Recognition of a Pseudomonas Fido domain-containing protein by a minibinder

The target, a Fido domain-containing protein from Pseudomonas or one domain of it: MPARCKGLLYLSCEDLILINERLIKMKTPGEICGVLSQASLETAQQSIGLHRYFAQTEDVITLASVLFESLARNHPFHNANKRTAVVATSIFMLMNGYELTAPGDDLVEIAVAVVTHVVDRETLEDFLYHWHRPIDELEALGNDSLRRLIDRTMIG

The starting binder, 82 residues long: SEEELYERLSRYLSPEQVEALRELVRRAMEGEGGYALFDLIFILIVAIDNGEPEELIAILEELVRRVIRHLIRRWRRRRRRR

Folding the sequences together gives this model.
């Protein structure tokens, strides 16, 4: 939506749709692909900007937790909502200067916990804060960082 | 140089495919679409999964690395004050 918010880069609804589609085609091509609820998708995408405005924050990790929770819980797609939430959150953080370094098993676990309401957004935010790393460190240019990025995208 | 990477890609990809990759890299570097960065990474993952030639995979890795390097320079400028 508003890709013009200064200082922060956002994923549009089109970005989210294409991420979901690619993940399904790569990993689970037999699943029904597509938007289940356009309104839920628009709400999830808009939730970042709304939270930034009302909470008066530009904290990337806080906003990432809003995106993650919204995608996982609003269920805008027929399938792969949790996986899309993980990958979209990773891309959102990366676009805004941070690498999400959490192991794949931990990401799956937290995504399930968010969907089932075992974990609230504050706890999810703490998880993302624990596992974030600024991408401007020299090691981010190495093969290890690239490998982690690839593995995260593959496993979600 | 980046142009050398695209010349090497021509050995494996059609001109249309090379131009599509060039546009993805441009969009990813400009920050004008999270899909472009994701799609570039996705293309690399698919190439690795398919067992494509090592040179093709290496070129794709270098393109991803160049985008990441660009993002790092952008964030360093923002952190310093402008």
């Amino acid at each position: 939506m508003p890709a013009r918010c200064k200082g922060l880069l956002y994923l549009s609804c089109e970005d989210l749709i294409l991420i979901n589609e690619r993940l399904i085609k790569m990993k689970t091509p037999g699943e029904i692909c597509g938007v289940l609820s356009q309104a839920s998708l628009e709400t999830a995408q808009q939730s970042i900007g709304l939270h930034r405005y009302f909470a008066q924050t530009e904290d990337v990790i806080t906003l990432a937790s809003v995106l993650f929770e919204s995608l996982a819980r609003n269920h805008p797609f027929h399938n792969a909502n949790k996986r899309t939430a993980v990958v979209a959150t990773s891309i959102f953080m990366l676009m805004n200067g941070y690498e999400l370094t959490a192991p794949g098993d931990d990401l799956v676990e937290i995504a399930v916990a968010v969907v089932t309401h075992v974990v609230d957004r504050e706890t999810l935010e703490d998880f993302l804060y624990h596992w974030h790393r600024p991408i401007d460190e020299l090691e981010a240019l190495g093969n290890d960082s690239l490998r982690r990025l690839i593995d995260r995208t593959m496993i979600g | 140089s980046e142009e050398e990477l695209y010349e090497r890609l021509s050995r494996y990809l059609s001109p249309e495919q090379v131009e599509a990759l060039r546009e993805l890299v441009r969009r990813a570097m400009e920050g004008e679409g999270g899909y472009a960065l994701f799609d570039l990474i996705f293309i690399l993952i698919v190439a690795i999964d398919n067992g494509e030639p090592e040179e093709l995979i290496a070129i794709l890795e270098e393109l991803v690395r160049r985008v990441i390097r660009h993002l790092i320079r952008r964030w360093r400028r923002r952190r310093r004050r402008r």

The site was largely helical. The binder's third helix lay against a nonpolar surface including target I19, I91, L149 and I150, flanked by target D15 and R22. Its fourth helix ran past target L146 to loops bearing target G7, G97 and I135.

All structures and binding verdicts here came from prediction, and none was measured. Each step applied its swaps to the working design, the best binder so far. Residues belong to the binder unless marked as the target's.

1. The thing to know about I41Q+R79Y is that it greatly weakened the predicted interaction. I41, on the third helix, had rested against target L149, while R79 only grazed target P134. The variant had no reliable placement, but a polar amide at a nonpolar contact seemed the likelier cause.

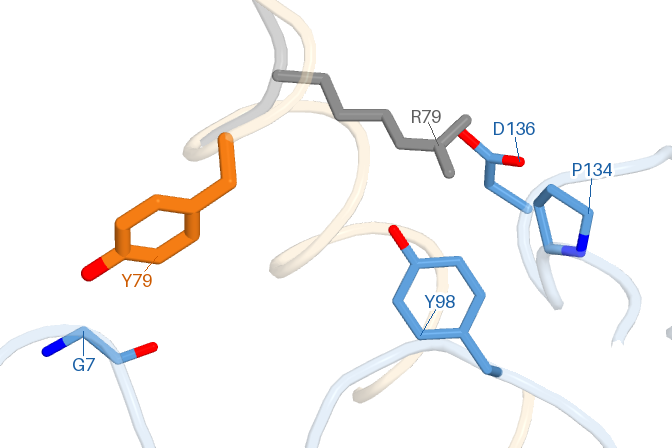
R79Y near target G7, Y98, P134 and D136, with the old side chain gray, the new one orange and target residues blue. Only one of the repeated predictions is pictured each time, with dashes for its possible hydrogen bonds; only those that persist from model to model count as bonds in the text.

2. With F38H+E61D, predicted binding went down. F38 had sat among target I19, R22, V87, I91 and T153, and E61 had leaned on target L146. No dependable complex emerged. Histidine is more polar than phenylalanine and aspartate shorter than glutamate, so either swap could have cost nonpolar contact.

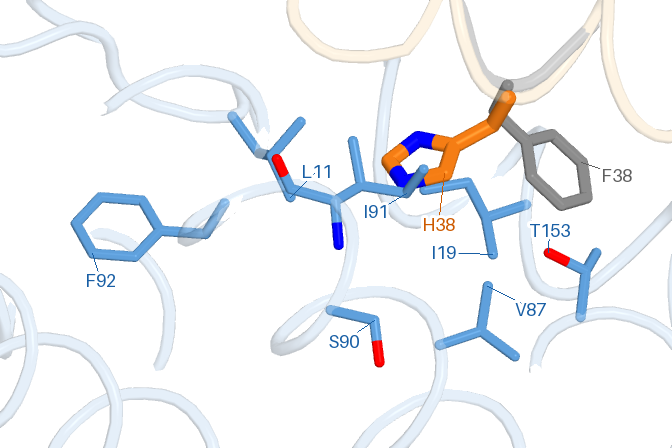
F38H among target I19, V87, I91 and T153.

3. The binder bearing F38Y+W75D underperformed the working design in prediction, and its position on the target was uncertain. Tyrosine added a hydroxyl to a ring in mostly nonpolar surroundings, while aspartate replaced the broad indole that had covered target N96 and G97. Their effects could not be separated.

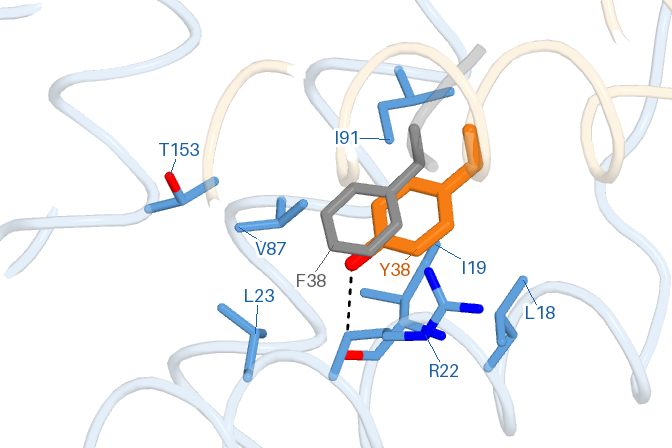
F38Y among target I19, R22, V87 and I91.

4. The computed outcome of I45L+R65M+R69E for engagement of the target was a loss. I45 had touched target I150, T153 and M154, R65 had hydrogen-bonded to target N143, and R69 had lain against target L141. Without a trustworthy new arrangement, altered branching, a missing hydrogen-bond donor and a reversed charge all remained possible causes.

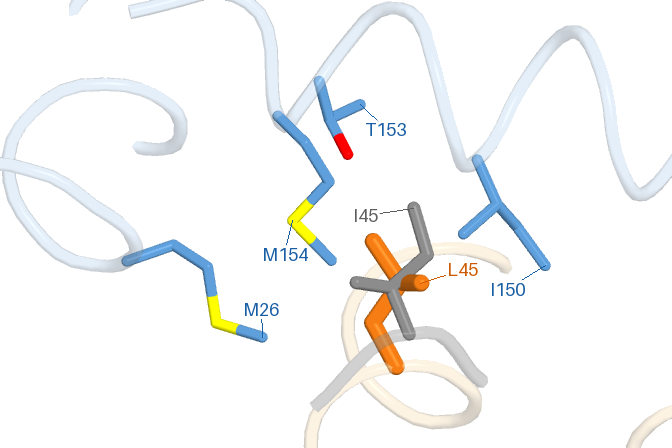
I45L beside target M26, I150, T153 and M154.

5. Applied to the working design, F42Y was about neutral for predicted binding. Both rings lay against target R22 and M26, suggesting that this third-helix position had room for a hydroxyl but little use for it. A backbone hydrogen bond appeared between G34 and target D15 without evident benefit, and the swap was not kept.

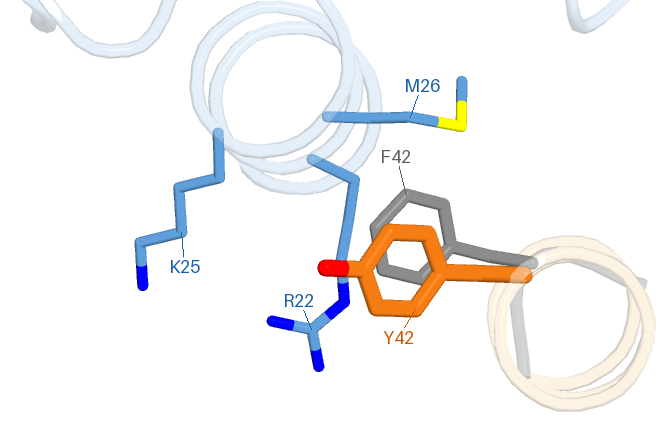
F42Y beside target R22, K25 and M26.

6. The reading on F38K+L44N+I45E was a probable loss in predicted affinity. These third-helix residues had covered a nonpolar stretch including target I19, I91, I150 and M154. The variant found no convincing fit, plausibly because charges and amides are costly to withdraw from water.

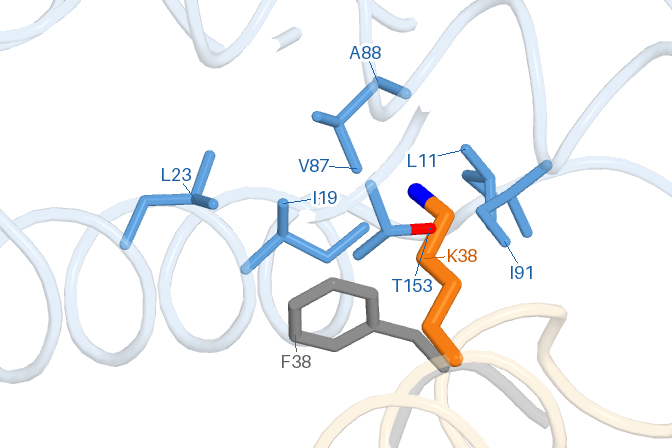
F38K among target I19, L23, V87 and I91.

7. The point about L71R is that it weakened the modelled interaction. L71, on the fourth helix, had made no lasting contact with the target, and the variant could not be placed reliably, so the contacts did not explain the loss. The starting sequence remained the working design.

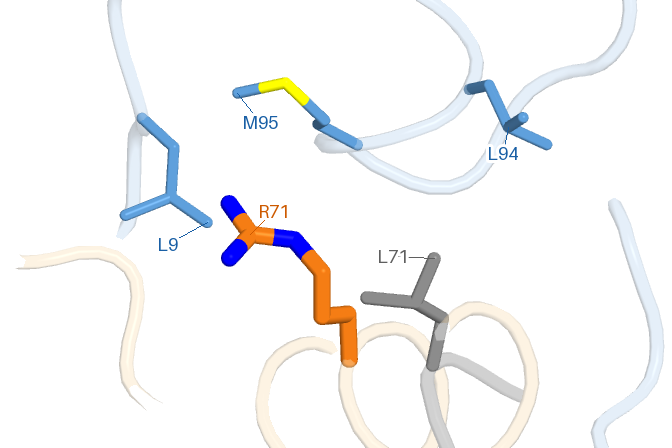
L71R near target L9, L94 and M95.

8. With R78L, predicted binding went up. Near the binder's C terminus, leucine gave up the arginine's hydrogen bond to the backbone of target G7 but still rested against that residue. Elsewhere, G34 gained a backbone hydrogen bond to target D15, and R82 a salt bridge to target E58. Nonpolar contact apparently sufficed at this loop, and R78L was carried forward.

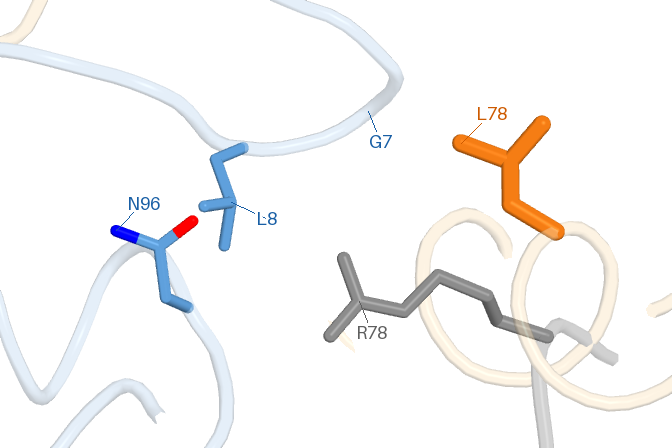
R78L beside target G7, L8 and N96.

9. The binder bearing M29R+I72R was predicted to underperform the working design. M29, on the second helix, had no stable target contact, whereas I72 had met target I135. The variant's placement was unresolved, though a charge at that nonpolar pairing offered the readier explanation.

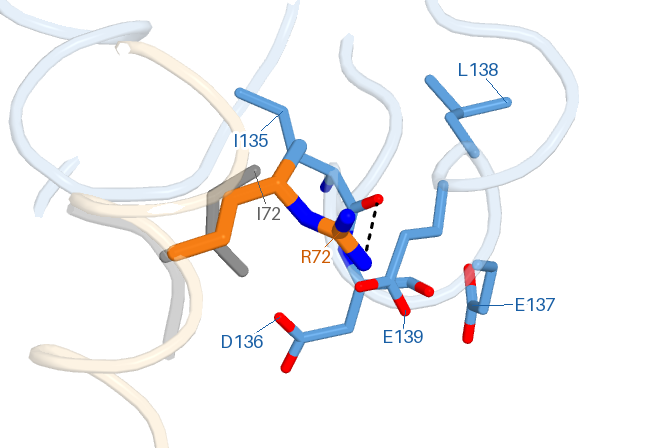
I72R near target I135, D136 and E137.

10. The computed outcome of I68L for engagement was essentially no change. Either isomer reached target L94 from the fourth helix, suggesting some tolerance of shape. R76 lost its contact and salt bridge with target D136 at little apparent cost. The working design retained I68.

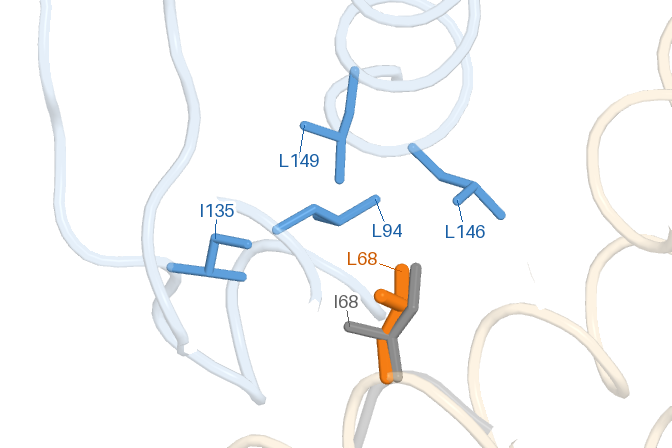
I68L among target L94, I135, L146 and L149.

11. Applied to the working design, I45A+R69A+W75R strongly favored predicted binding. A45 kept target I150 and M154 but released target T153, while F38 gained target L23 and T153, and Y35 gained target I19. The smaller residue may have let the third helix settle better. A69 gave up contact with target E139, and R75 kept target N96 but not target Y98. No swap could be credited alone, and all three were carried forward.

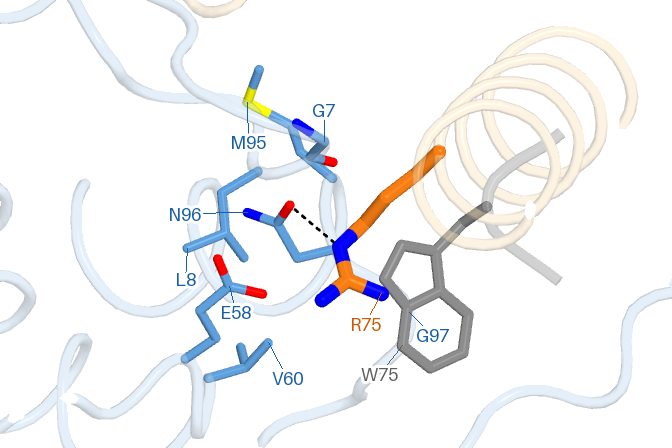
W75R near target G7, E58, N96 and G97.

12. The reading on L71W+I72Y was probably a large loss in predicted affinity. W71 settled against target L9, which leucine had only brushed, and Y72 met target D136 in place of target I135. On the third helix, Y35, F38 and I41 lost target I19, L23 and T153, respectively. Added bulk on one helix may thus have unseated its neighbor.

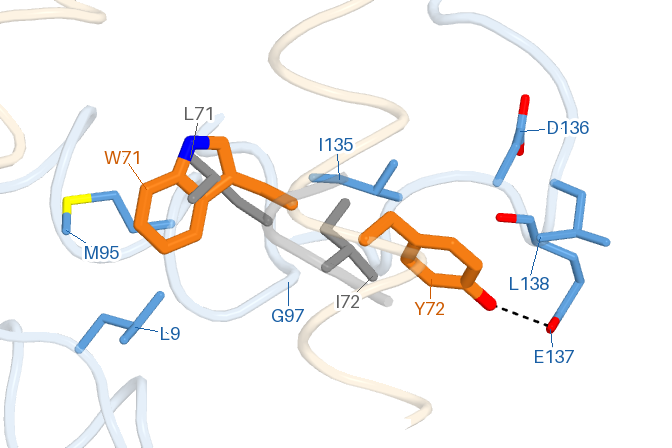
L71W and I72Y near target L9, M95, I135 and D136.

13. The thing to know about Y35N+V46K+I68L is that it weakened the predicted interaction. N35 preserved the backbone hydrogen bond to target D15 but lost the ring's contacts with target L18 and I19. K46 still touched target M26, and L68 kept target L94 but not target L141. A new salt bridge from D49 to target K27 did not compensate. Since I68L had earlier been neutral, suspicion fell on the other swaps.

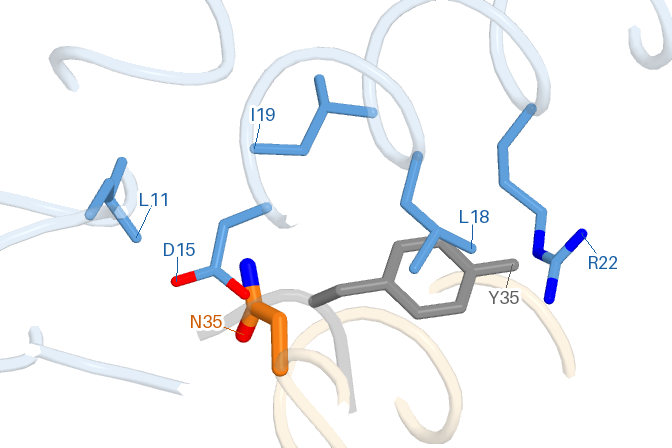
Y35N beside target D15, L18 and I19.

14. With Y35N+D39E+R76E, expected binding went down. N35 again lost target I19, while E39 maintained the salt bridge to target R22 and added contact with target L18. E76 forfeited the arginine's salt bridge to target E137 and put a negative charge near an acidic loop. Both the missing ring and the charge reversal were plausible causes.

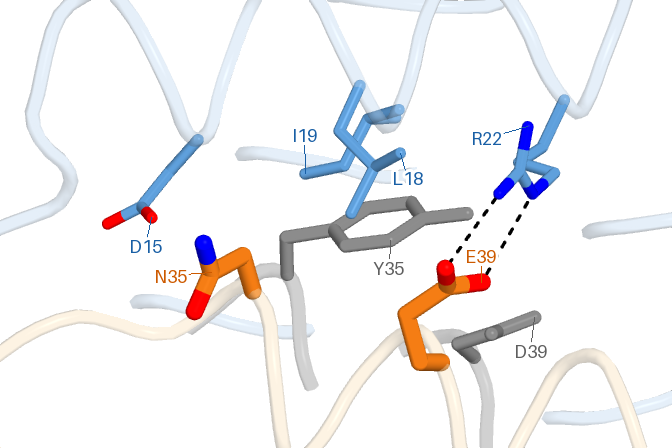
Y35N and D39E beside target D15, L18, I19 and R22.

15. The binder bearing G34P+R75A fell short of the working design in prediction. Proline pressed against target L11, D15 and M95, which glycine had scarcely reached, and A75 exchanged target N96 for target L9. Y35, F38 and I41 lost the same contacts as in step 12, suggesting that local gains came at the expense of the third helix's fit.

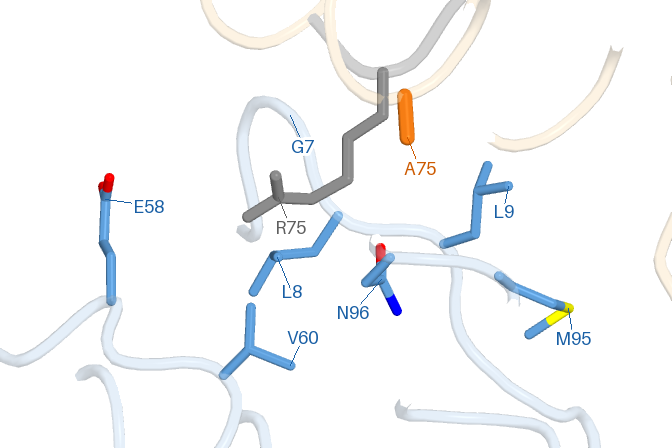
R75A near target G7, L9, M95 and N96.

16. The computed outcome of F38I+D49M for engagement was an improvement. I38 kept target I19 and met target D15 and L18 in place of the ring's other partners. Of those, target I91 was taken up by I41 and target L23 by F42. M49 laid a flexible, nonpolar chain against target M26, where aspartate had lacked a stable partner. Either the redistribution or the added contact could have helped, and both swaps were carried forward.

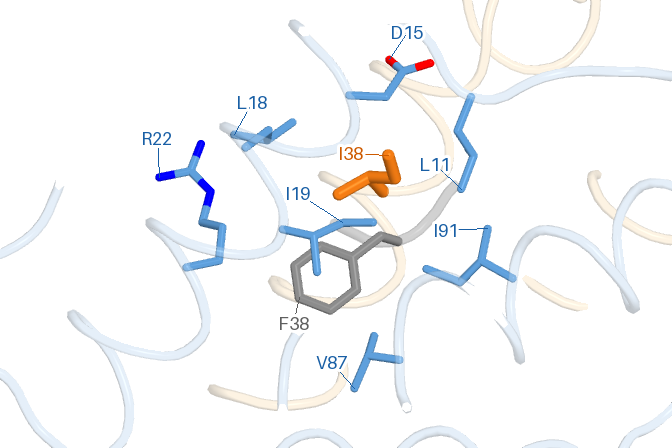
F38I among target D15, L18, I19 and I91.

17. Applied to the working design, I41N+I72V strongly disfavored predicted binding. I41 had bridged target I91 and L149, and I72 had touched target G97 and I135. No credible complex was obtained. The result echoed step 1, again implicating an amide at position 41, although the shorter valine may have contributed.

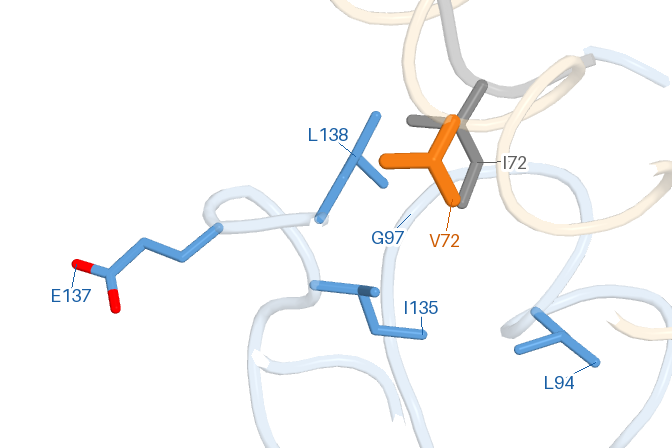
I72V near target L94, G97 and I135.

18. The reading on A45V+R79A was a probable drop in predicted affinity. Valine kept target M26 and I150 and added target T153, but V46 lost target M26, and I48 lost target R147 and M154. R79 had only skimmed target A3, K6 and G7, so crowding at position 45 seemed the better explanation. Neither swap was kept.

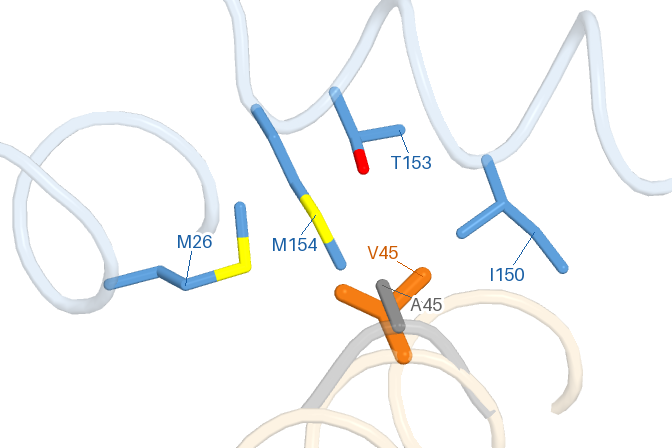
A45V beside target M26, I150, T153 and M154.

The best design came from step 16, carried F38I+I45A+D49M+R69A+W75R+R78L, and was predicted to bind far better than the start, with a confidently modelled interface: SEEELYERLSRYLSPEQVEALRELVRRAMEGEGGYALIDLIFILAVAIMNGEPEELIAILEELVRRVIAHLIRRRRRLRRRR

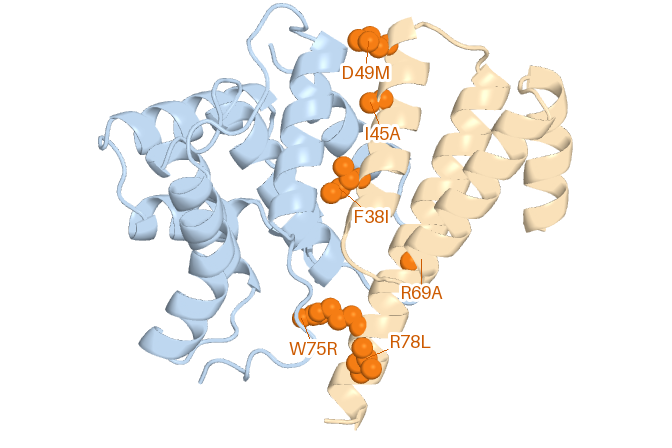
The whole final complex, with the target pale blue, the binder pale orange and side chains that differ from the start as orange spheres.

Against this target, the predictions favored a mostly nonpolar third helix with closely matched side-chain sizes. Tyrosine at 35 and isoleucine at 38 served the surface around target L18, and isoleucine at 41 spanned target I91 and L149. Position 42 accepted phenylalanine or tyrosine, while a small alanine at 45 and methionine at 49 met target M26. L44 and I48 covered target I150, and D39 paired with target R22.

Along the fourth helix, they favored aliphatic residues at 68 and 72, facing target L94 and I135, and leucine over arginine at 71 and 78. Polar contacts completed the modelled interface: E61 with target R147, R65 with target N143, R75 with target G7 and N96, and R76 beside target D136 and E137.

The predictions disfavored polar or charged residues at 38 and 41, enlarging A45, replacing Y35 with asparagine, bulky rings at 71 and 72, and acids at 75 or 76. Most of these preferences were inferred from swaps made together, so they are firmest where separate steps agreed.